# Substitutions in a minibinder against a DUF4265 domain-containing protein

How can a small protein cover exposed aromatic side chains while also satisfying the backbone of strand edges and the charges of an acidic patch? This was the problem posed to a 68-residue minibinder by its site on a DUF4265 domain-containing protein from Micromonospora. Every structure and binding outcome here is a prediction from a modelled interface, not a measurement.

Target sequence: MPNLPDGWVQVWFLMPPGSNATSLGMGAERVAPDRVRLPWAPWGAFDAAKHDVFRVERDGDGQWWVKEKIAASGYCAIRVWAPDDDHPEHFQDAVLADFARLNVSGVGMFGLVVLDVPPTADLPSVRRLLRDGEHAGRWTVDDLCITAAWLAAVP

Starting binder: SRDDAGDAYLVFDEGDRTRIFRLERLANGRARLVLVDDDDDDDDLGAEYDARFDREGRNIRVTKRDRR

Structure prediction before any mutation:
């Protein structure tokens, strides 16, 4: 059903326990018969970052499901949102602009921004901006996928 | 480019009803969910929805837009 580039396949993530959504689909680049590389972090799944490589498994209906991570790219995936903001599109634009100054890009939708933080980013500065905004009540932060380098980068 | 990677999808399985939404990015930088499969009721196929996470970031509330 999806119209994907050559060499790409539709893959599925199970949503975390407690979510009312059951699964999230996205396109990913096939790099082996049973492996895919993510073009970016999924906006609703944990432990998955841009350029991570996962094993995938085909079910009885021909759908490919993401299983274990084969290789971590070094990217972090950080989710930022303000659930009570009356102007979700303005919020998204402001967040994306702030992090673009730190050379961190992402995507905003529905009052939520997912940031793809490269391993070469100024991680202490990224963490500081996130912390300061959370302390000021500007947003809530989820660490969807973080690395040892992220944890070591004291803000 | 993200635009070259195809559409994203979100599935709600509520027991005896499954709904599938396609996430579409619009040229004006906005996003929408479009209902593409509803195994219990096809009256709303193609309808546009907004989405919001709840305060705990666990549930996704979808709300049909009032469109023609």
């Amino acid at each position: 059903m999806p119209n994907l580039p050559d060499g790409w396949v539709q893959v599925w993530f199970l949503m975390p326990p407690g979510s009312n959504a059951t699964s999230l689909g996205m396109g990913a680049e096939r790099v082996a018969p049973d492996r895919v590389r993510l073009p970016w972090a999924p906006w609703g799944a944990f432990d998955a970052a841009k350029h991570d490589v996962f094993r995938v498994e085909r079910d009885g209906d021909g759908q490919w499901w993401v299983k274990e991570k084969i290789a971590a790219s070094g990217y972090c995936a950080i989710r930022v949102w303000a659930p009570d903001d009356d102007h979700p599109e303005h919020f998204q634009d402001a967040v994306l602009a702030d992090f673009a100054r730190l050379n961190v890009s992402g995507v905003g939708m529905f009052g939520l921004v997912v940031l793809d933080v490269p391993p070469t980013a100024d991680l202490p500065s990224v963490r500081r901006l996130l912390r300061d905004g959370e302390h000021a009540g500007r947003w809530t932060v989820d660490d969807l996928c973080i690395t040892a380098a992220w944890l070591a980068a004291v803000p | 480019s993200r635009d070259d990677a195809g559409d994203a999808y979100l599935v709600f399985d509520e027991g005896d009803r499954t709904r599938i939404f396609r996430l579409e990015r619009l040229a004006n930088g906005r996003a929408r969910l479009v209902l593409v499969d509803d195994d219990d009721d096809d009256d709303d196929l193609g309808a546009e929805y907004d989405a919001r996470f709840d305060r705990e970031g666990r549930n996704i509330r979808v709300t049909k837009r009032d469109r023609r």

Initially, binder Tyr9 and Val11 paired their backbone with the target stretch from Thr22 to Gly25, while binder Leu23, Leu33 and Ala51 gathered around target Phe110. Each mutant was made from, and compared with, the best design so far, called the reference.

## p.Asn59Thr

With p.Asn59Thr, binding to the target was predicted to be untouched. In a binder loop, Asn59 had touched target Asn20 and hydrogen-bonded to its backbone. Threonine kept only the packing, suggesting that the bond was dispensable. The starting design remained the reference.

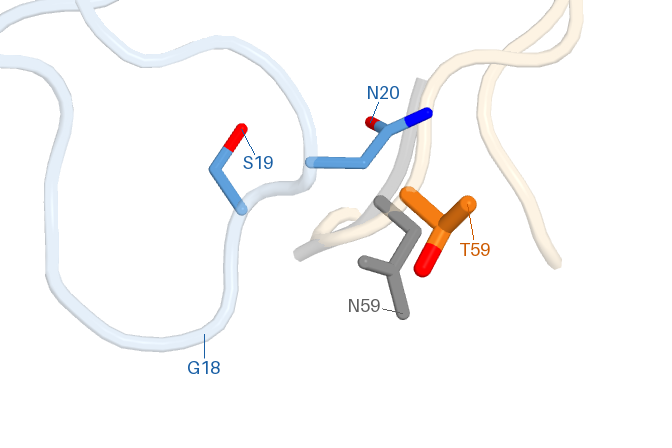
p.Asn59Thr beside target Gly18, Ser19 and Asn20, with the old side chain gray, the new one orange and target residues blue. In every panel, a dashed line is a polar contact in that particular model; only those that persist from model to model count as bonds in the text.

## p.Arg2Leu

With p.Arg2Leu in place, the binder matched the reference in predicted binding. The loop arginine had lain against target Trp40 and Val107 and formed a salt bridge with target Asp116. Leucine found no lasting partner, although binder Leu23 reached target Trp43, perhaps compensating. The substitution was not kept.

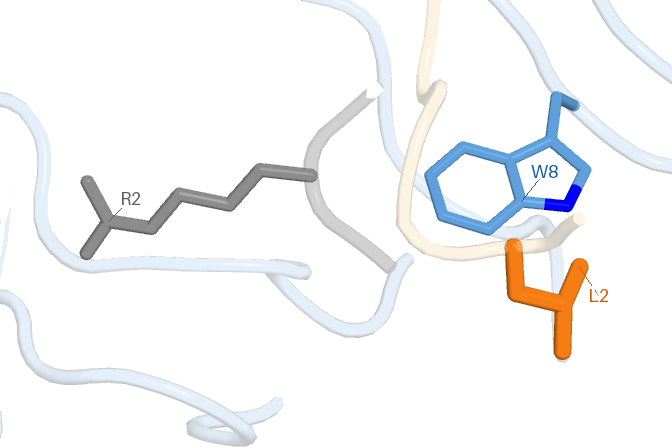
p.Arg2Leu near target Trp8, with the old binder laid onto the new pose.

## p.Ala8Asn and p.Arg52Ile

Together, p.Ala8Asn and p.Arg52Ile were expected to weaken the complex, and both were dropped. On the binder's first strand, Asn8 only grazed the target, as alanine had. On the fourth, Ile52 lost the arginine's hydrogen bond to the backbone of target Pro83. Binder Tyr9 gained contact with target Met1. Either the missing bond or a polar amide near target Trp40 and Trp43 could have been costly.

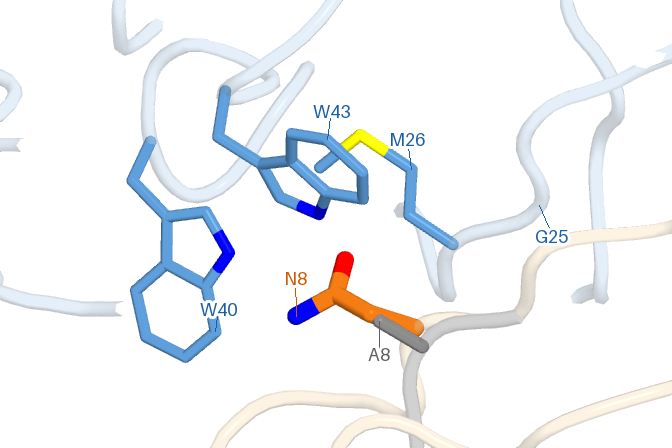
p.Ala8Asn with target Gly25, Met26, Trp40 and Trp43.

## p.Gly6Asn

Mutant p.Gly6Asn showed enhanced predicted binding and became the reference. This loop position went from brushing target Asn3 and Leu4 to brushing target Trp40. Elsewhere, binder Ala5 met target Pro5, and binder Gly29 and Ala31 formed backbone hydrogen bonds with target Gly108. Asparagine allows fewer backbone conformations than glycine, so it may have helped indirectly by changing how the binder sat.

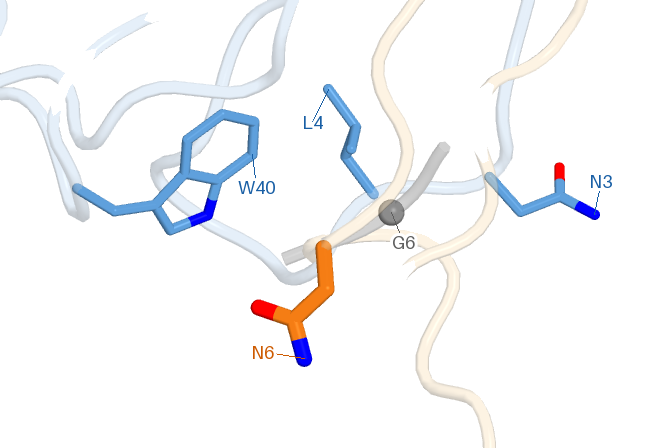
p.Gly6Asn with target Asn3, Leu4 and Trp40.

## p.Glu56Arg

As a result of p.Glu56Arg, computed affinity was neither gained nor lost. Both side chains only skimmed target Trp81, which may be why this loop tolerated a charge reversal. Binder Arg58 lost contact with target Gly18. The reference stayed as it was.

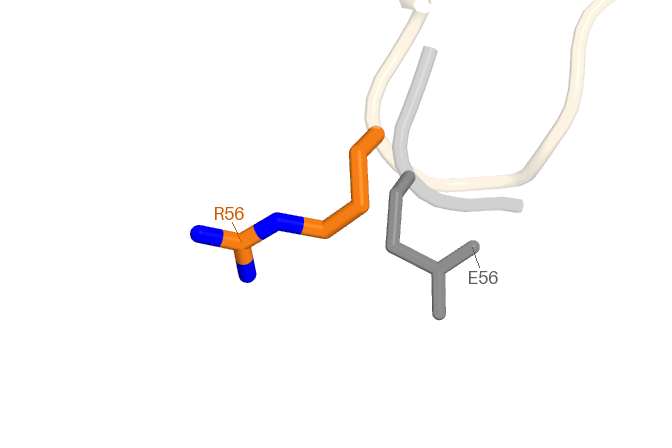
p.Glu56Arg, with no target residue close enough to be drawn.

## p.Tyr9Arg and p.Phe12Leu

With p.Tyr9Arg and p.Phe12Leu applied, predicted binding was greatly reduced, and the pair was discarded. On the first strand, Arg9 retained the tyrosine's contact with target Trp12 and backbone pairing with target Gly25, but lost target Pro2. Leu12, like phenylalanine, rested on target Asn20 and Ala21.

Binder Asp7 and Asp13 gained backbone hydrogen bonds, while both bonds to target Gly108 and the contact of binder Arg25 with target Val107 disappeared. Flat rings may have fitted this surface better than their replacements, but the two effects could not be separated.

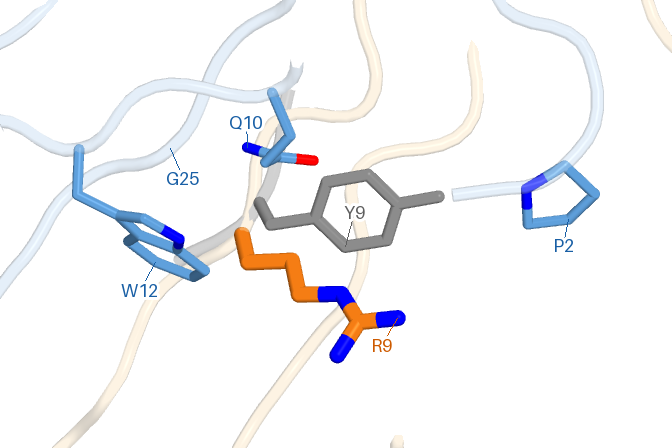
p.Tyr9Arg with target Pro2, Gln10, Trp12 and Gly25.

## p.Arg55Ser

Making p.Arg55Ser was predicted to leave binding as it was. The loop's salt bridge with target Asp84 gave way to a glancing contact with target Trp81, and binder Arg58 left target Gly18. Salt bridges often barely repay the cost of removing water from their charges, which might apply here. Serine was not adopted.

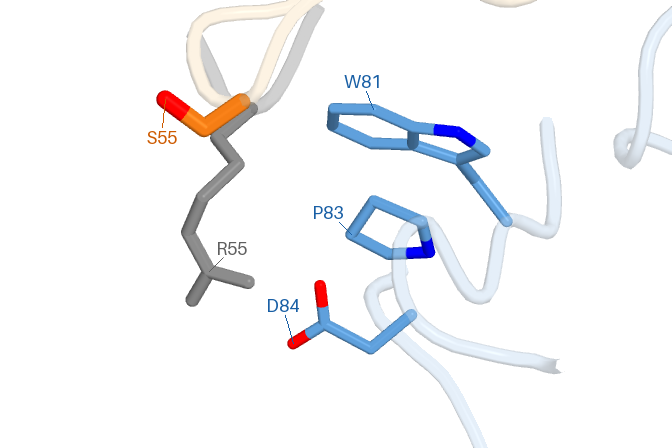
p.Arg55Ser with target Trp81, Pro83 and Asp84.

## p.Asn6Gly and p.Asp37Tyr

With p.Asn6Gly and p.Asp37Tyr in place, the binder fell far short of the reference in modelled binding, so neither was retained. Restoring the loop glycine exchanged a faint contact with target Trp40 for one with target Leu4, and binder Arg58 lost target Gly18. Position 37, on the third strand, had no stable target partner before or after. The contacts did not explain so large a loss. Undoing the earlier gain plausibly contributed, and tyrosine may have added its own cost.

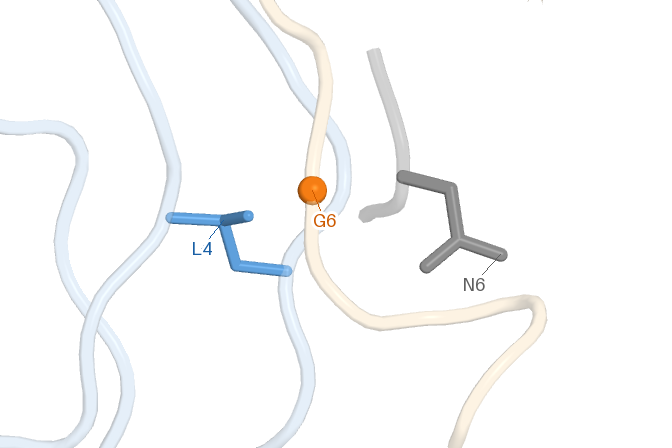
p.Asn6Gly near target Leu4, with the old binder laid onto the new pose.

## p.Arg25Met

The substitution p.Arg25Met was expected to leave the strength of the complex unchanged and was not carried forward. On the second strand, arginine had touched target Trp40 and Val107, whereas methionine held only Val107. Binder Ala5 lost target Trp8, and both backbone bonds to target Gly108 vanished. Those bonds alone therefore seemed unlikely to explain the benefit of binder Asn6.

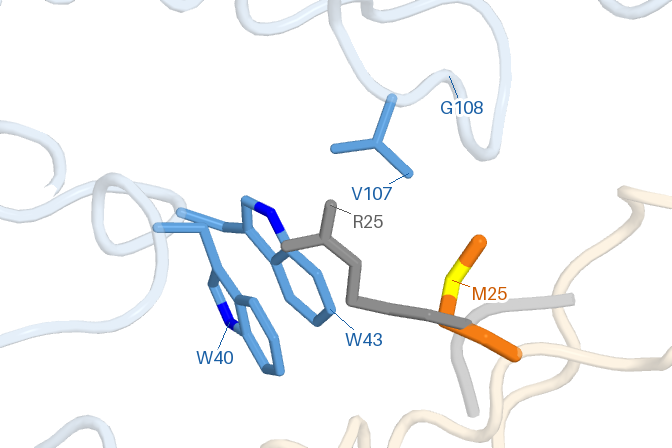
p.Arg25Met with target Trp40, Trp43, Val107 and Gly108.

## p.Phe12Ser and p.Leu33Phe

The mutant combining p.Phe12Ser and p.Leu33Phe had diminished predicted binding and was set aside. Ser12 scarcely reached target Asn20, giving up the ring's packing there and on target Ala21. On the third strand, Phe33 met target Phe110 as leucine had.

Binder Asp13 gained a backbone bond with target Asn20, and binder Arg65 a salt bridge with target Glu89. Meanwhile, binder Arg30 stopped packing against that glutamate, and binder Ala31 lost its bond to target Gly108. Lost coverage at position 12 was a plausible cause, though Phe33 could not be excluded.

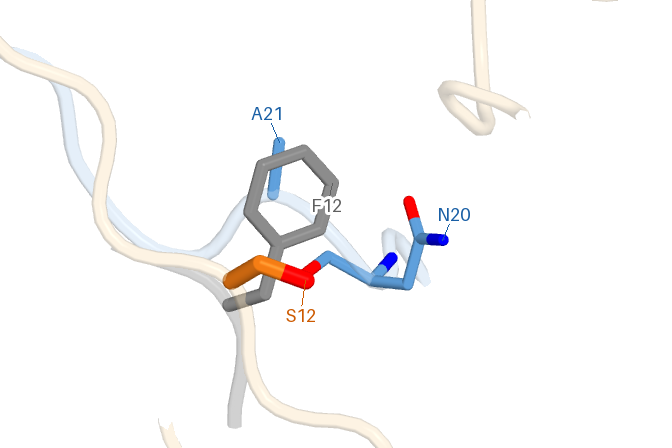
p.Phe12Ser with target Asn20 and Ala21.

## p.Phe12Trp

As a result of p.Phe12Trp, predicted affinity fell, and phenylalanine stayed. Both rings lay against target Asn20 and Ala21, so the contacts offered no explanation. The larger indole may have fitted less well, implying that aromatic character alone was insufficient.

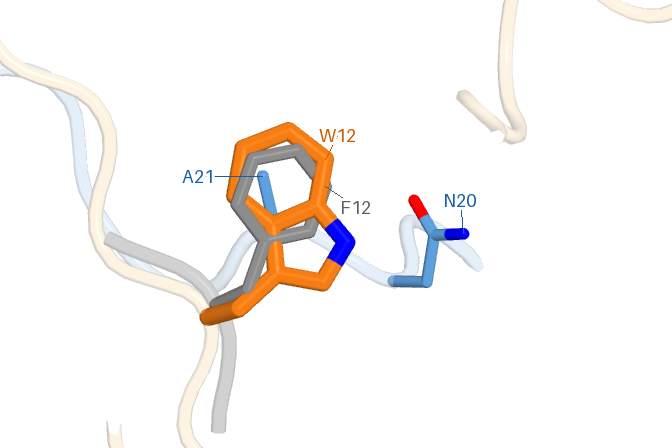
p.Phe12Trp with target Asn20 and Ala21.

## p.Arg58Tyr

With p.Arg58Tyr applied, modelled binding was maintained, and the reference stood. This loop residue lost contact with target Gly18 but kept its backbone hydrogen bond to target Ser19, an interaction that needs no particular side chain. Binder Arg30 also stopped packing against target Glu89, at no evident cost.

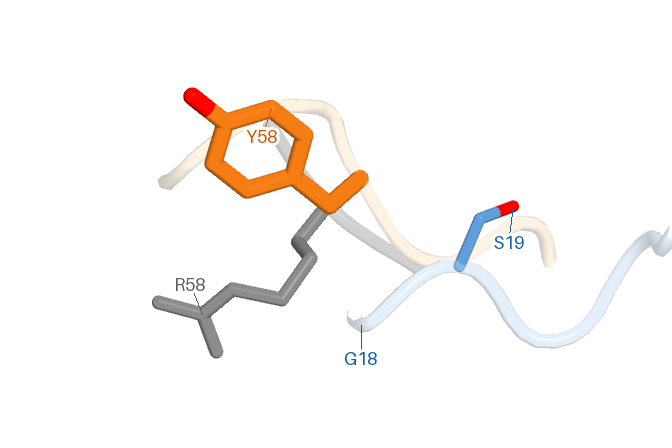
p.Arg58Tyr with target Gly18 and Ser19.

## p.Arg25Tyr

Making p.Arg25Tyr was predicted to compromise binding, so arginine remained. Tyrosine kept target Val107 and lost target Trp40. Binder Phe53 gained target Arg79, while binder Ala31 lost its bond to target Gly108. Methionine had tolerated similar losses, so the trouble may instead have been a rigid ring where flexible chains fitted.

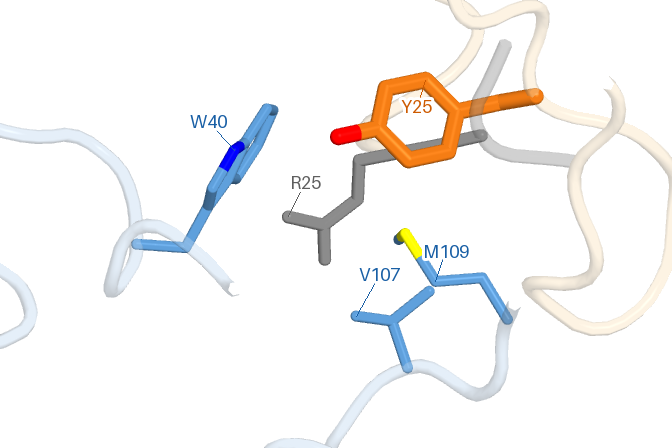
p.Arg25Tyr with target Trp40, Val107 and Met109.

## p.Asp13Glu

With p.Asp13Glu in place, the binder equalled the reference in computed binding and did not replace it. Both first-strand acids leaned on target Thr22, and the extra methylene apparently added nothing useful.

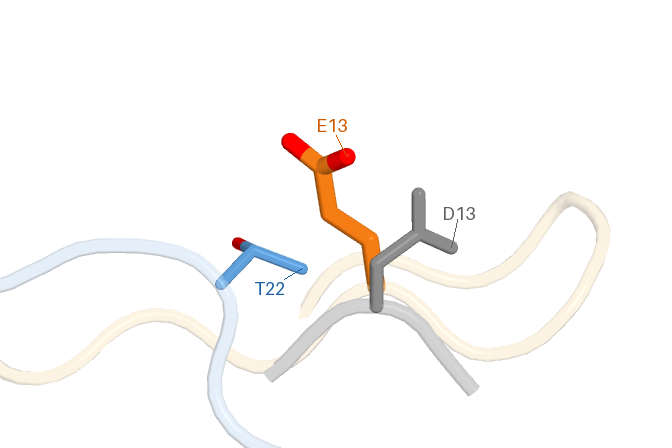
p.Asp13Glu with target Thr22.

## p.Arg30Leu and p.Arg55Gln

The pair p.Arg30Leu and p.Arg55Gln was expected to leave the complex about as strong as before and was not kept. On the third strand, Leu30 traded salt bridges with target Glu89 and Asp93 for packing against target Gly108. In the loop, Gln55 replaced the bridge to target Asp84 with a hydrogen bond and touched target Pro83. Binder Leu10 also reached target Phe110. Either the charge pairs contributed little or the new contacts offset their loss.

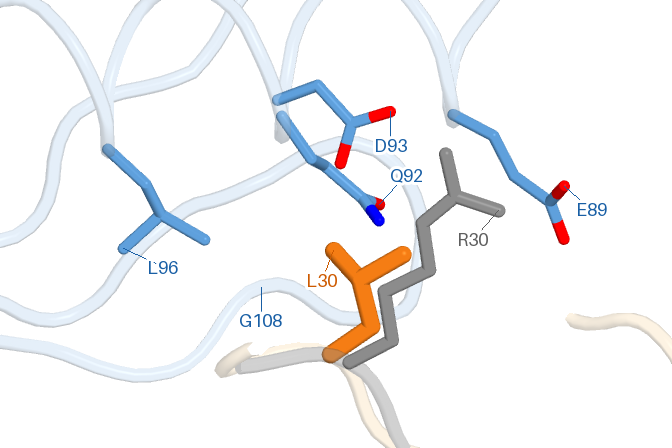
p.Arg30Leu with target Glu89, Gln92, Asp93, Leu96 and Gly108.

## p.Ala31Val and p.Gly57Leu

The mutant carrying p.Ala31Val and p.Gly57Leu showed enhanced predicted binding and became the reference. On the third strand, Val31 preserved alanine's backbone bond with target Gly108 and contact with target Met109. In the loop, Leu57 settled against target Trp81, which glycine had hardly reached.

Binder Leu23 lost target Met109, and binder Phe53 and Ile60 lost target Trp43. Added nonpolar surface against methionine and tryptophan may have outweighed these losses, but neither substitution was tested alone.

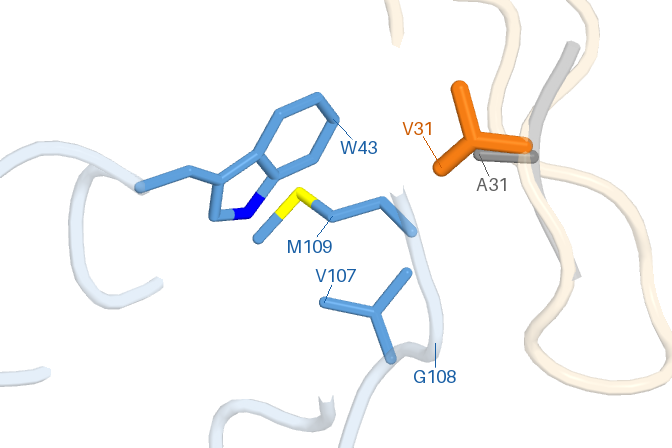
p.Ala31Val with target Trp43, Val107, Gly108 and Met109.

## The design with p.Gly6Asn, p.Ala31Val and p.Gly57Leu

The best design overall carried these three substitutions. Its predicted binding was far better than that of the start, and its interface was modelled with confidence.

Final binder: SRDDANDAYLVFDEGDRTRIFRLERLANGRVRLVLVDDDDDDDDLGAEYDARFDRELRNIRVTKRDRR

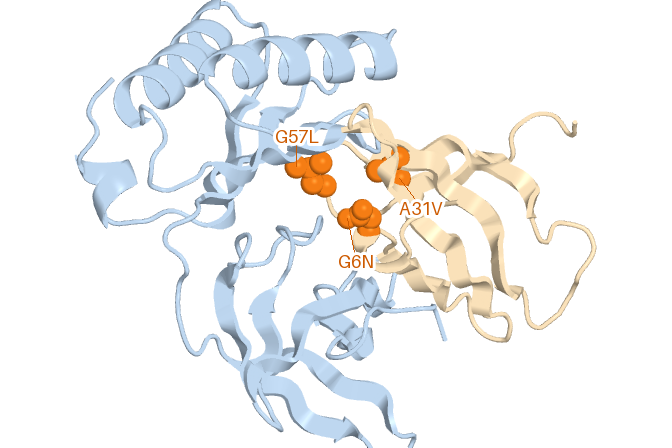
The whole final complex, with the target pale blue, the binder pale orange and side chains that differ from the start as orange spheres.

## What this target wants from a binder

The predictions favored backbone pairing surrounded by nonpolar packing. Binder Tyr9 and Val11 paired with a target strand and covered target Trp12, while binder Leu23, Leu33, Ala51 and Phe53 surrounded target Phe110. Most of these positions were never varied.

Among the binder residues tested, the predictions favored asparagine over glycine at 6, phenylalanine at 12, a flexible arginine or methionine at 25, and aliphatic Val31 and Leu57 together. Positions 2, 13, 30, 55, 56, 58 and 59 tolerated the alternatives tried, even when salt bridges were lost.

They argued against tryptophan at 12 and tyrosine at 25. They also disfavored Asn8 with Ile52, Ser12 with Phe33 and, most strongly, Arg9 with Leu12 and Gly6 with Tyr37, although these warnings apply to each pair as a whole.